Designing a minibinder for a histidine kinase/HSP90-like ATPase domain

A phenylalanine marks this site, standing where a short loop runs into a helix, with a tryptophan one turn further on. Neighboring helices add a mixture of hydrophobic, polar and charged side chains. The target is a histidine kinase/HSP90-like ATPase domain-containing protein from Streptosporangiaceae, possibly just one domain of it. All structures and effects on binding here come from a predictive model, and none from experiment.

Target sequence: MTGISDRHWPITTDLGALRGHVYSHAAMAGLSGERLDNLLIAANEAAINVLEHGGGYGTLSMRRDGSFLTVEVADNVGKLSPQDALRSRPATGASRGFGLWLMGELCDQVDIHQDGGGSRVCLSMRLNGP

Starting binder, 69 residues in three helices: GKTFGERYLEKILSLFRRFLEQLPREHGEAAGARAEEAIEALERQVASLDPSDPSYLERLARIIEEAEQ

Folding the sequences together gives this model.
Amino acid sequence: MTGISDRHWPITTDLGALRGHVYSHAAMAGLSGERLDNLLIAANEAAINVLEHGGGYGTLSMRRDGSFLTVEVADNVGKLSPQDALRSRPATGASRGFGLWLMGELCDQVDIHQDGGGSRVCLSMRLNGP
Amino acid sequence: GKTFGERYLEKILSLFRRFLEQLPREHGEAAGARAEEAIEALERQVASLDPSDPSYLERLARIIEEAEQ
């Protein structure tokens, strides 16, 4: 079976190339206009987060899960937790993390998973929705 | 039309304003006035960037991370 497969790229200081990969795969999946811009912005911010705060090593991958396209940004430090995705818009107290909040505003869904000593930020866009 | 970099900046400024307006108010502060001051400071920092720099979007993103205070 050679159907849909993930694409993986190392996160390096050449973020222009990384944005190009995201653009091509998202456009092929049918994203365009503002929604494509939004995903590119979110991916750029997530990649910068890896370089600045995630140990400088990471990968970006893309996959299609039915009607969702997901960009996954992984580091090997593991400081981001699932709670950071759920608390990107705090109900009380001082607000935190404009970058994570931004991703939640730009993408249809943002999830964070911790495993293997790292964190994975998953940025998902519906392909057949509003 | 607009370049991706221009759309990026416009989106970020719009969202940053909304982010600041959603922050909890303390000591009777007016959210709109505080947001406008922060936006103007951010715009000054961005104005120092060279849009033709291959690292423009990376530098922009770093400025935005620093603007959280």
């Amino acid at each position: 079976m050679t159907g849909i497969s993930d694409r993986h790229w190392p996160i390096t200081t050449d973020l222009g190339a990384l944005r190009g990969h995201v653009y091509s795969h998202a456009a092929m999946a049918g994203l365009s206009g503002e929604r494509l811009d939004n995903l590119l912005i979110a991916a750029n911010e997530a990649a910068i987060n890896v370089l600045e705060h995630g140990g400088g090593y990471g990968t970006l991958s893309m996959r299609r899960d039915g009607s969702f396209l997901t960009v996954e940004v992984a580091d090997n430090v593991g400081k981001l937790s699932p709670q950071d995705a759920l608390r990107s818009r705090p109900a009380t107290g001082a607000s935190r993390g404009f970058g994570l909040w931004l991703m939640g505003e730009l993408c249809d869904q943002v999830d964070i998973h911790q495993d293997g000593g790292g964190s994975r930020v998953c940025l998902s866009m519906r392909l057949n929705g509003p | 039309g607009k370049t991706f970099g221009e759309r990026y900046l416009e989106k970020i400024l719009s969202l940053f304003r909304r982010f600041l307006e959603q922050l909890p108010r303390e000591h009777g502060e007016a959210a709109g006035a505080r947001a406008e001051e922060a936006i103007e400071a951010l715009e000054r920092q961005v104005a120092s960037l060279d849009p033709s720099d291959p690292s423009y979007l990376e530098r922009l993103a770093r400025i935005i991370e620093e603007a959280e205070q």

The binder's first helix runs from target D37 and I41 toward F98, W101 and L102. Its third helix passes target R19, I48 and E52 and also reaches F98. Swaps are always in the binder, and each mutant is built on and compared with the baseline, the best design so far.

F16I+I64G is expected to be a much weaker binder. Both original side chains rest against target F98, and the mutant has no reliable pose from which to read new contacts. The pair probably strips cover from that ring, and glycine may also loosen the third helix. The starting design remains the baseline.

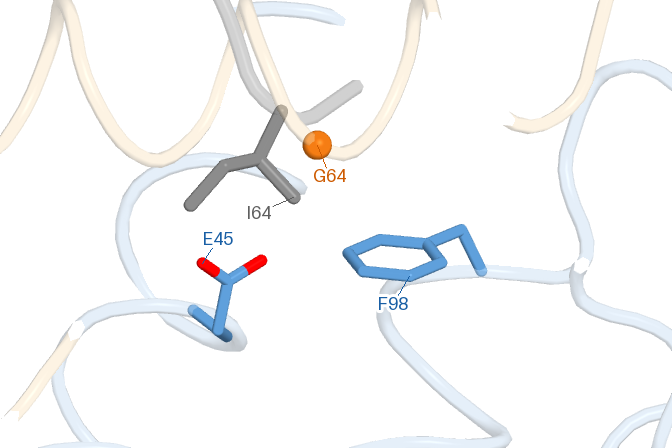
I64G beside target E45 and F98, with the old side chain in gray, the new one in orange and target residues in blue. These views use one predicted model apiece and draw its polar contacts as dashes; some don't hold up in repeat predictions, and the text doesn't count them.

Y8I+F16Y+L57F is computed to be highly unfavorable. Binder Y8 hydrogen-bonds to target N44 and E45, whereas isoleucine keeps only its contact with I41. Binder Y16 still meets target F98, and F57 adds N44 to its contact with R19. Elsewhere, binder F4 leaves target L40 and I41, and E58 loses its salt bridge to R19, so the cost may be spread widely.

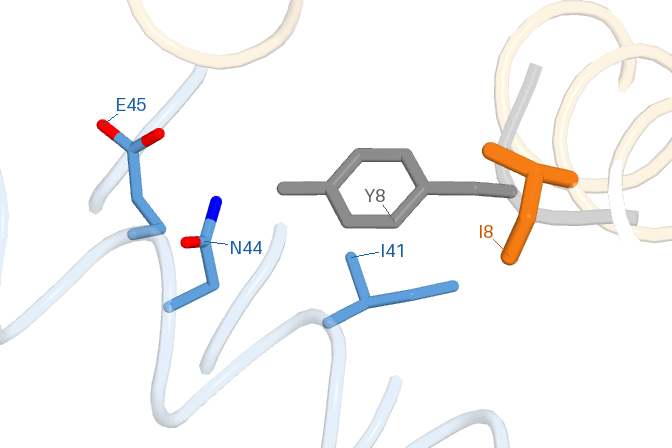
Y8I with target I41, N44 and E45.

With F4Y+E58P, we expect a far weaker binder. In the baseline, binder F4 lies against target D37, L40 and I41, while E58 touches target L15 and I48 and pairs with R19. The mutant cannot be placed with confidence, so contacts cannot tell us which swap is costly.

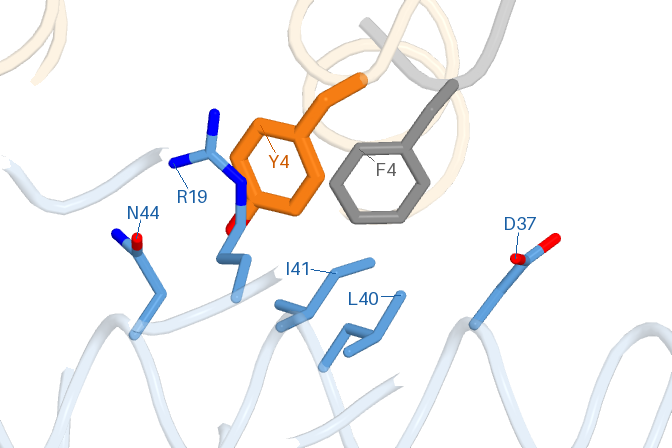
F4Y among target R19, D37, L40, I41 and N44.

L15W+L23S+L57D+R62L is also computed to be very unfavorable. Binder W15 touches the same target residues as the leucine: W101, L102, E105 and L106. Binder D57 gains a salt bridge to target R19, but those from R62 to E52 and from R18 to E105 disappear, perhaps a poor exchange. Position 23 has no lasting target contact in either form.

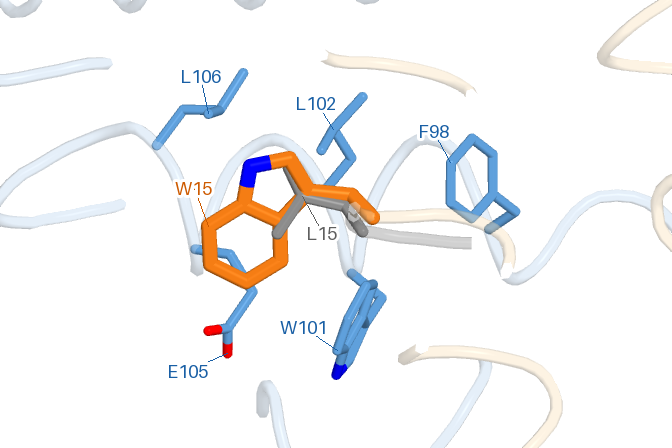
L15W with target F98, W101, L102, E105 and L106.

Y8F+A47V gives what is expected to be a much weaker binder. Phenylalanine still lies against target I41 and N44, but has no hydroxyl to bond with N44 and E45. The pose moves, and binder E58 loses target R19 and approaches the like-charged E52. The missing hydroxyl is a plausible cause, although V47, away from the interface, could affect the fold.

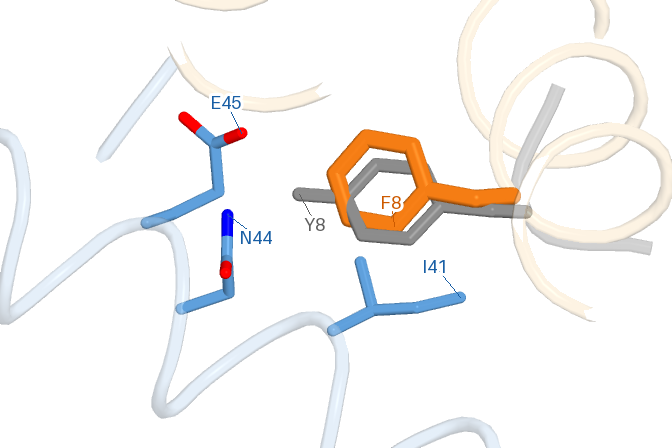
Y8F next to target I41, N44 and E45.

For Y8F+R18S+E40R+E43A, the computed effect is strongly unfavorable. No dependable pose emerges. The swaps remove the hydroxyl at binder position 8 and the arginine that pairs with target E105, while positions 40 and 43 have no regular contact to lose. The loss of those polar links may contribute.

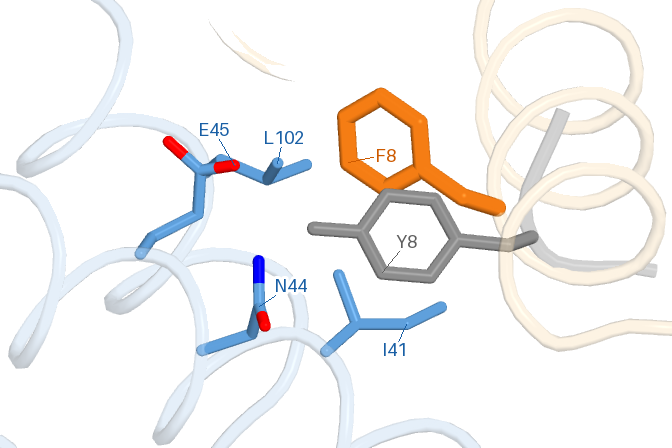
Y8F with target I41, N44, E45 and L102.

F16D+A61F+E65N+E68Q is expected to bind far more weakly. In a displaced pose, binder D16 leaves target F98 for W101 and a salt bridge with R89, and F61 reaches E45 as well as I48. Binder N65 loses the hydrogen bond to target H53. Binder Q68 still touches target F98 but lacks the glutamate's bonds to the backbone of F98 and G99. Disturbing both the ring and its backbone is a likely cost.

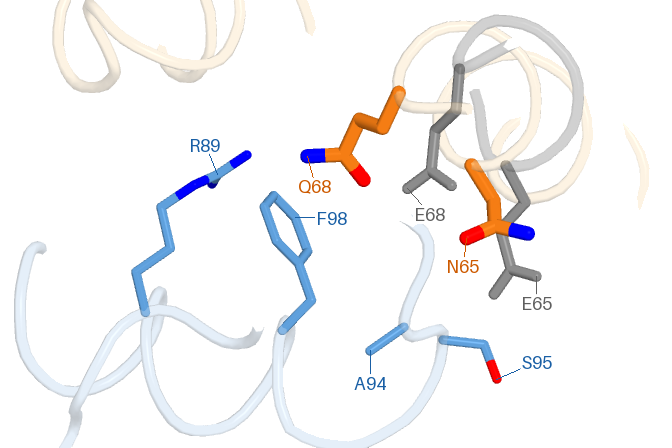
E68Q and E65N near target R89, A94, S95 and F98, with the old binder superimposed on the new pose.

Y8A+L15Y+S55D+E65R is expected to be a stronger binder. Binder Y15 keeps the leucine's partners and adds target F98. At position 65, a glutamate uncomfortably near target E45 becomes an arginine paired with E52. Binder A8 touches only target I41, so the hydrogen bonds of Y8 are dispensable in this combination, and D55 stays off the interface. Wider aromatic contact and better charge matching probably outweigh the losses. All four swaps enter the baseline.

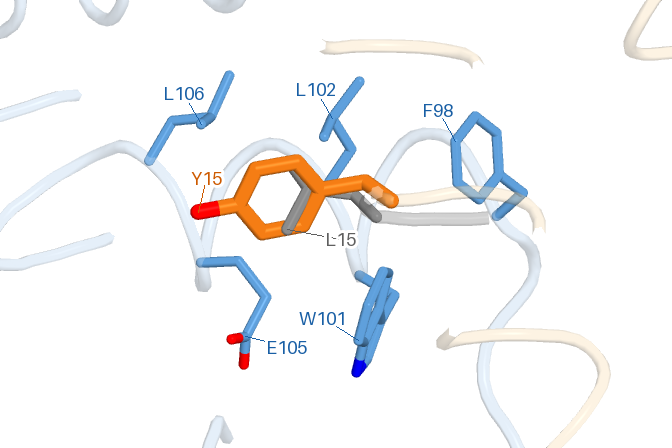
L15Y among target F98, W101, L102, E105 and L106.

R17E+R65E is computed to be unfavorable. Binder position 17 makes no sustained contact either way. At 65, glutamate regains the hydrogen bond to target H53, but replaces the salt bridge to E52 with a meeting of like charges. That repulsion is the most direct explanation.

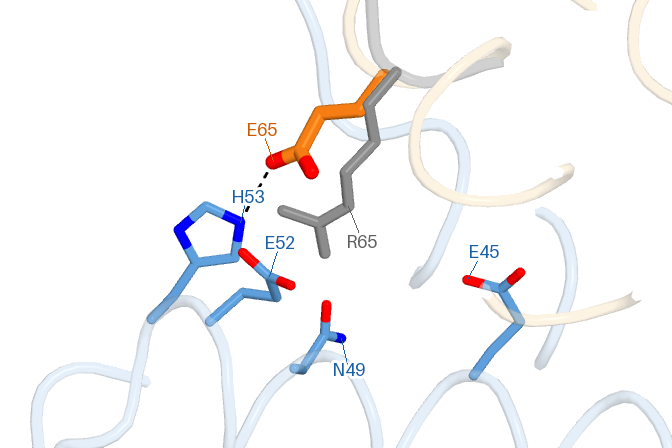
R65E with target E45, N49, E52 and H53.

From F4W+Y15Q+F19W+I64K we expect a much weaker binder. Binder Q15 loses the tyrosine's contacts with target W101 and L106, and K11 loses N38. The other swaps add contacts: W4 with target R19, W19 with the backbone of R96, and K64 with E45 through a salt bridge. These gains evidently fall short, perhaps because glutamine covers a hydrophobic patch poorly.

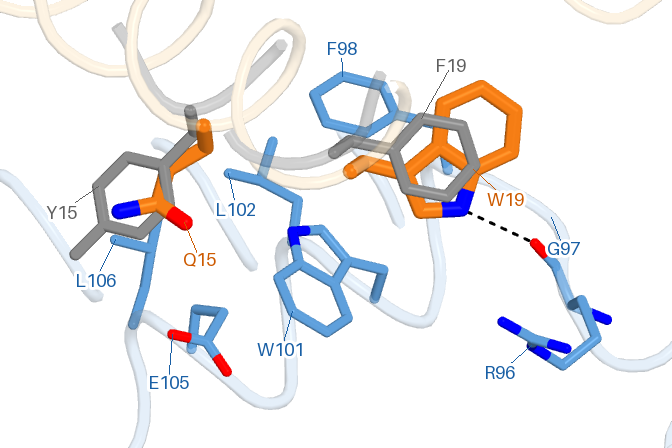
Y15Q and F19W beside target R96, G97, F98, W101, L102, E105 and L106.

Y15L+E36A+R65E is expected to be a weaker binder. The pose shifts, and leucine at binder position 15 retains target E105 and L106 but loses F98, W101 and L102. Binder E65 gives up the salt bridge and again sits near target E45, while position 36 stays clear. The result fits a preference for Y15 and R65 without separating them.

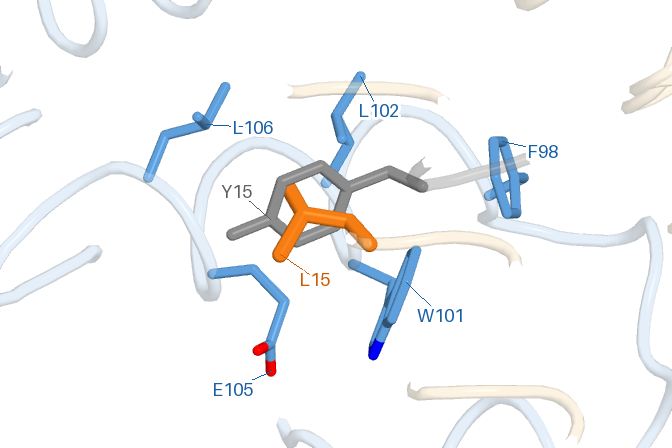
Y15L with target F98, W101, L102, E105 and L106.

The combination L57Q+A61F+R65V is computed to be unfavorable. Binder Q57 adds a hydrogen bond to target R19, and F61 settles against N44 and I48, where alanine only grazes the surface. Binder V65 touches target I48 but cannot pair with E52. Added hydrophobic contact seems a poor substitute for a positive charge in this acidic area.

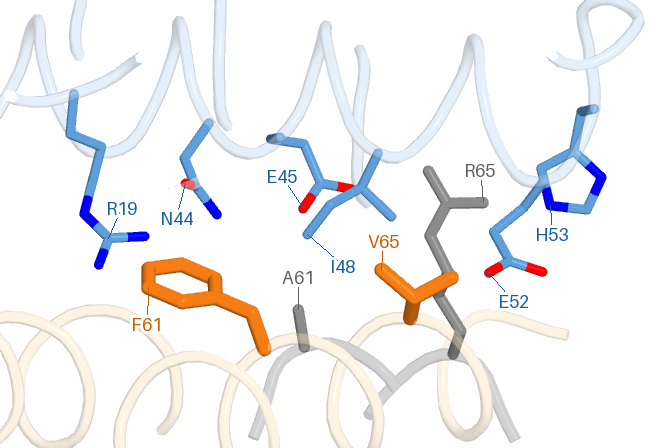
R65V and A61F near target R19, N44, E45, I48, E52 and H53, with the old binder overlaid on the new pose.

Q22F+E68D yields an expected weaker binder. Binder F22 trades a faint contact with target W101 for one with P90. Aspartate at 68, one carbon shorter than glutamate, bonds to target S95 and R96 in the loop and lets go of G97 and the F98 backbone. Glutamate's reach may be what suits this spot.

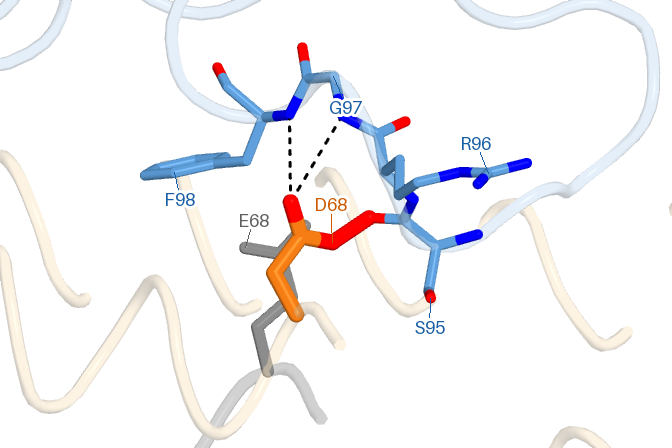
E68D with target S95, R96, G97 and F98.

R18V+F19W+I64A+R65L is computed to be unfavorable. Binder V18 lies against target W101, W19 adds a bond to the R96 backbone, and A64 still touches F98 with a smaller side chain. Binder L65 contacts target I48 and E52 without a salt bridge. The lost charge and thinner cover on F98 are both candidate causes.

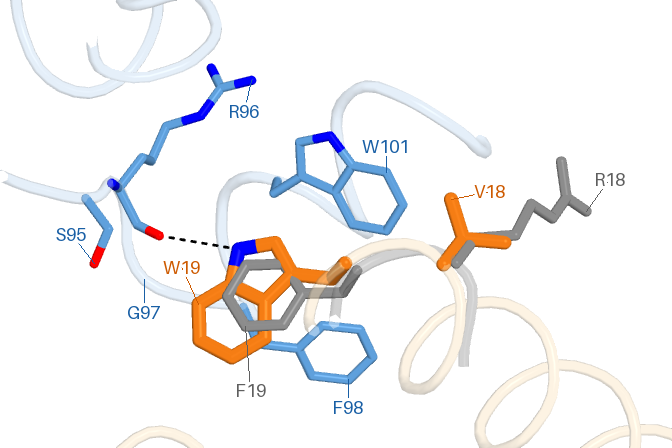
F19W and R18V beside target S95, R96, G97, F98 and W101.

With I12Y+Q22E+E58P, the computed change is favorable. Binder Y12 keeps the isoleucine's contacts with target I41 and F98, adds L102, and hydrogen-bonds to E45. Tyrosine suits this boundary between hydrophobic and polar surface, and plausibly drives the gain. Binder E22 meets target R89, and P58 keeps the contact with target L15, showing that this proline can be tolerated. Binder R18 regains target E105, although R65 loses E52. All three swaps carry forward.

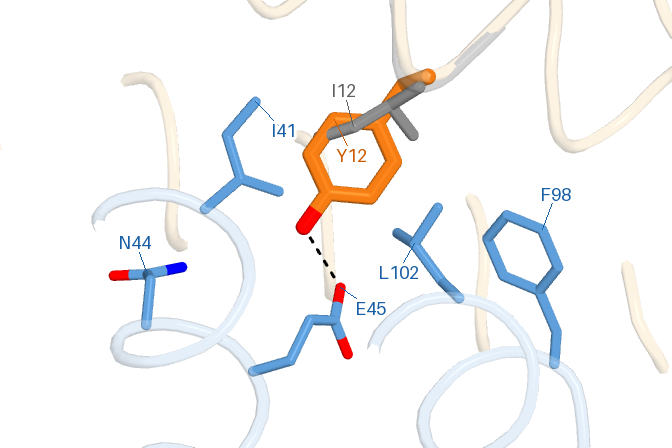
I12Y among target I41, N44, E45, F98 and L102.

L57V+A61S is expected to be a stronger binder. Valine withdraws from target I41 and only brushes R19 and N44, while binder F4 picks up R19. Serine turns a marginal contact with target E45 into a hydrogen bond. A small donor may fit here better than the phenylalanine tried earlier, though neither is tested alone. This mutant becomes the baseline.

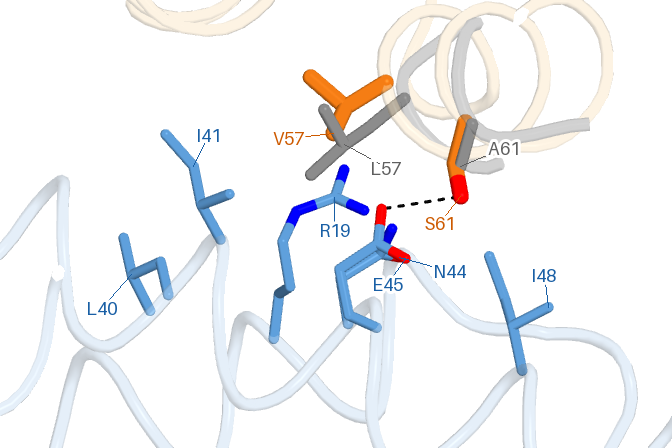
L57V and A61S with target R19, L40, I41, N44, E45 and I48.

A31P+A67L is computed to be favorable. Neither position, one in a binder loop and one in the third helix, contacts the target consistently before or after. Binder Y12 gains a hydrogen bond to target N44, perhaps through a subtle change in the fold, but the contacts offer no direct explanation. Both swaps are kept.

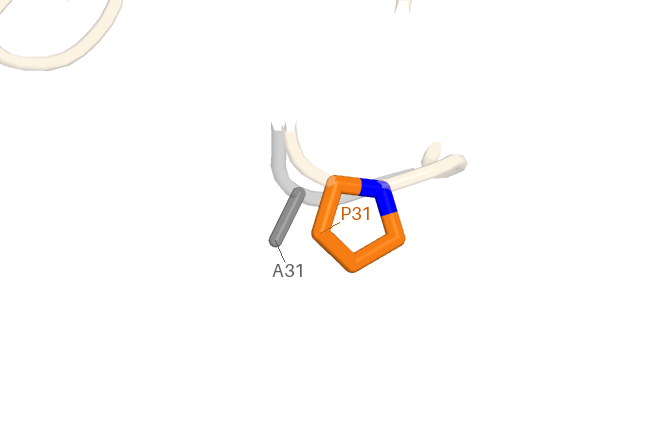
A31P, with no target residue near enough to draw.

R62F+E68Y is computed to be about neutral. Binder F62 exchanges a glancing contact with target E52 for packing against I48. Binder Y68 only skims target A94 and F98 and loses the backbone bond. The gain and loss may cancel, so that bond is not indispensable. The baseline stands.

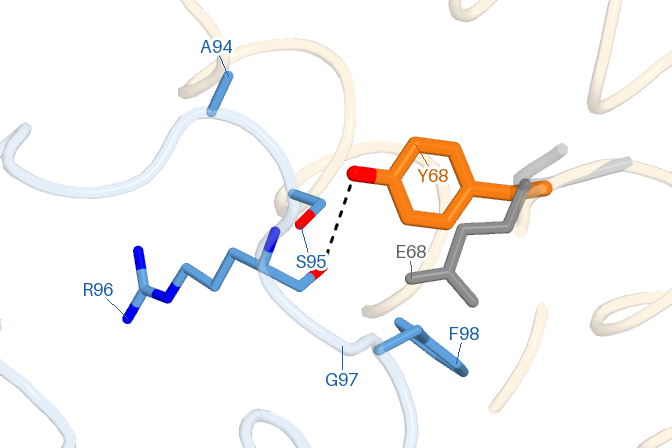
E68Y beside target A94, S95, R96, G97 and F98.

The best design is therefore the baseline reached with A31P+A67L. It has a confidently modelled interface and is expected to be a much stronger binder than the start.

Final sequence: GKTFGERALEKYLSYFRRFLEELPREHGEAPGARAEEAIEALERQVASLDPSDPDYVPRLSRIIRELEQ

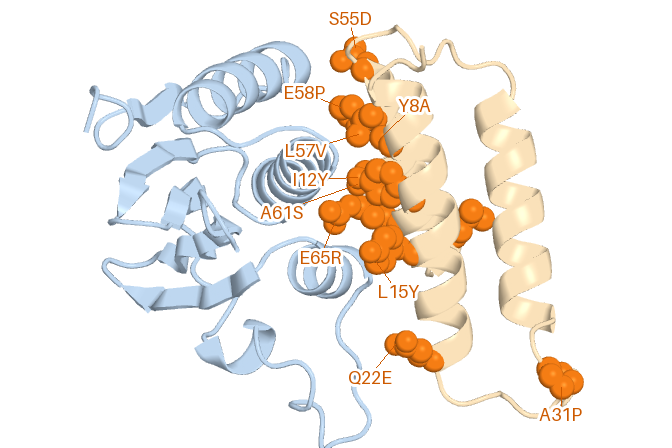
The whole final complex, with the target in pale blue, the binder in pale orange and side chains that differ from the start as orange spheres.

The predictions favor a binder that surrounds target F98 with aromatic and hydrophobic side chains, here Y12, Y15, F16, F19 and I64, with Y15 also spanning target W101, L102 and L106. At the other end, binder F4 and a small A8 cover target I41. Target E45 is best met with hydrogen-bond donors and a positive charge: binder Y12, S61 and R65, which pairs with it in the final model. Binder R7, K11 and R18 match target D37, E34 and E105, and E68 bonds to the F98 backbone, though that last link looks replaceable.

Since every mutant combines swaps, the warnings are inferences too. The predictions disfavor an acidic or hydrophobic replacement for binder R65, giving up the tyrosine at 15, and shrinking the side chains at 16 and 64. They also suggest avoiding extra bulk or new polar bonds that come at the expense of covering target F98 and matching the acidic residues around it.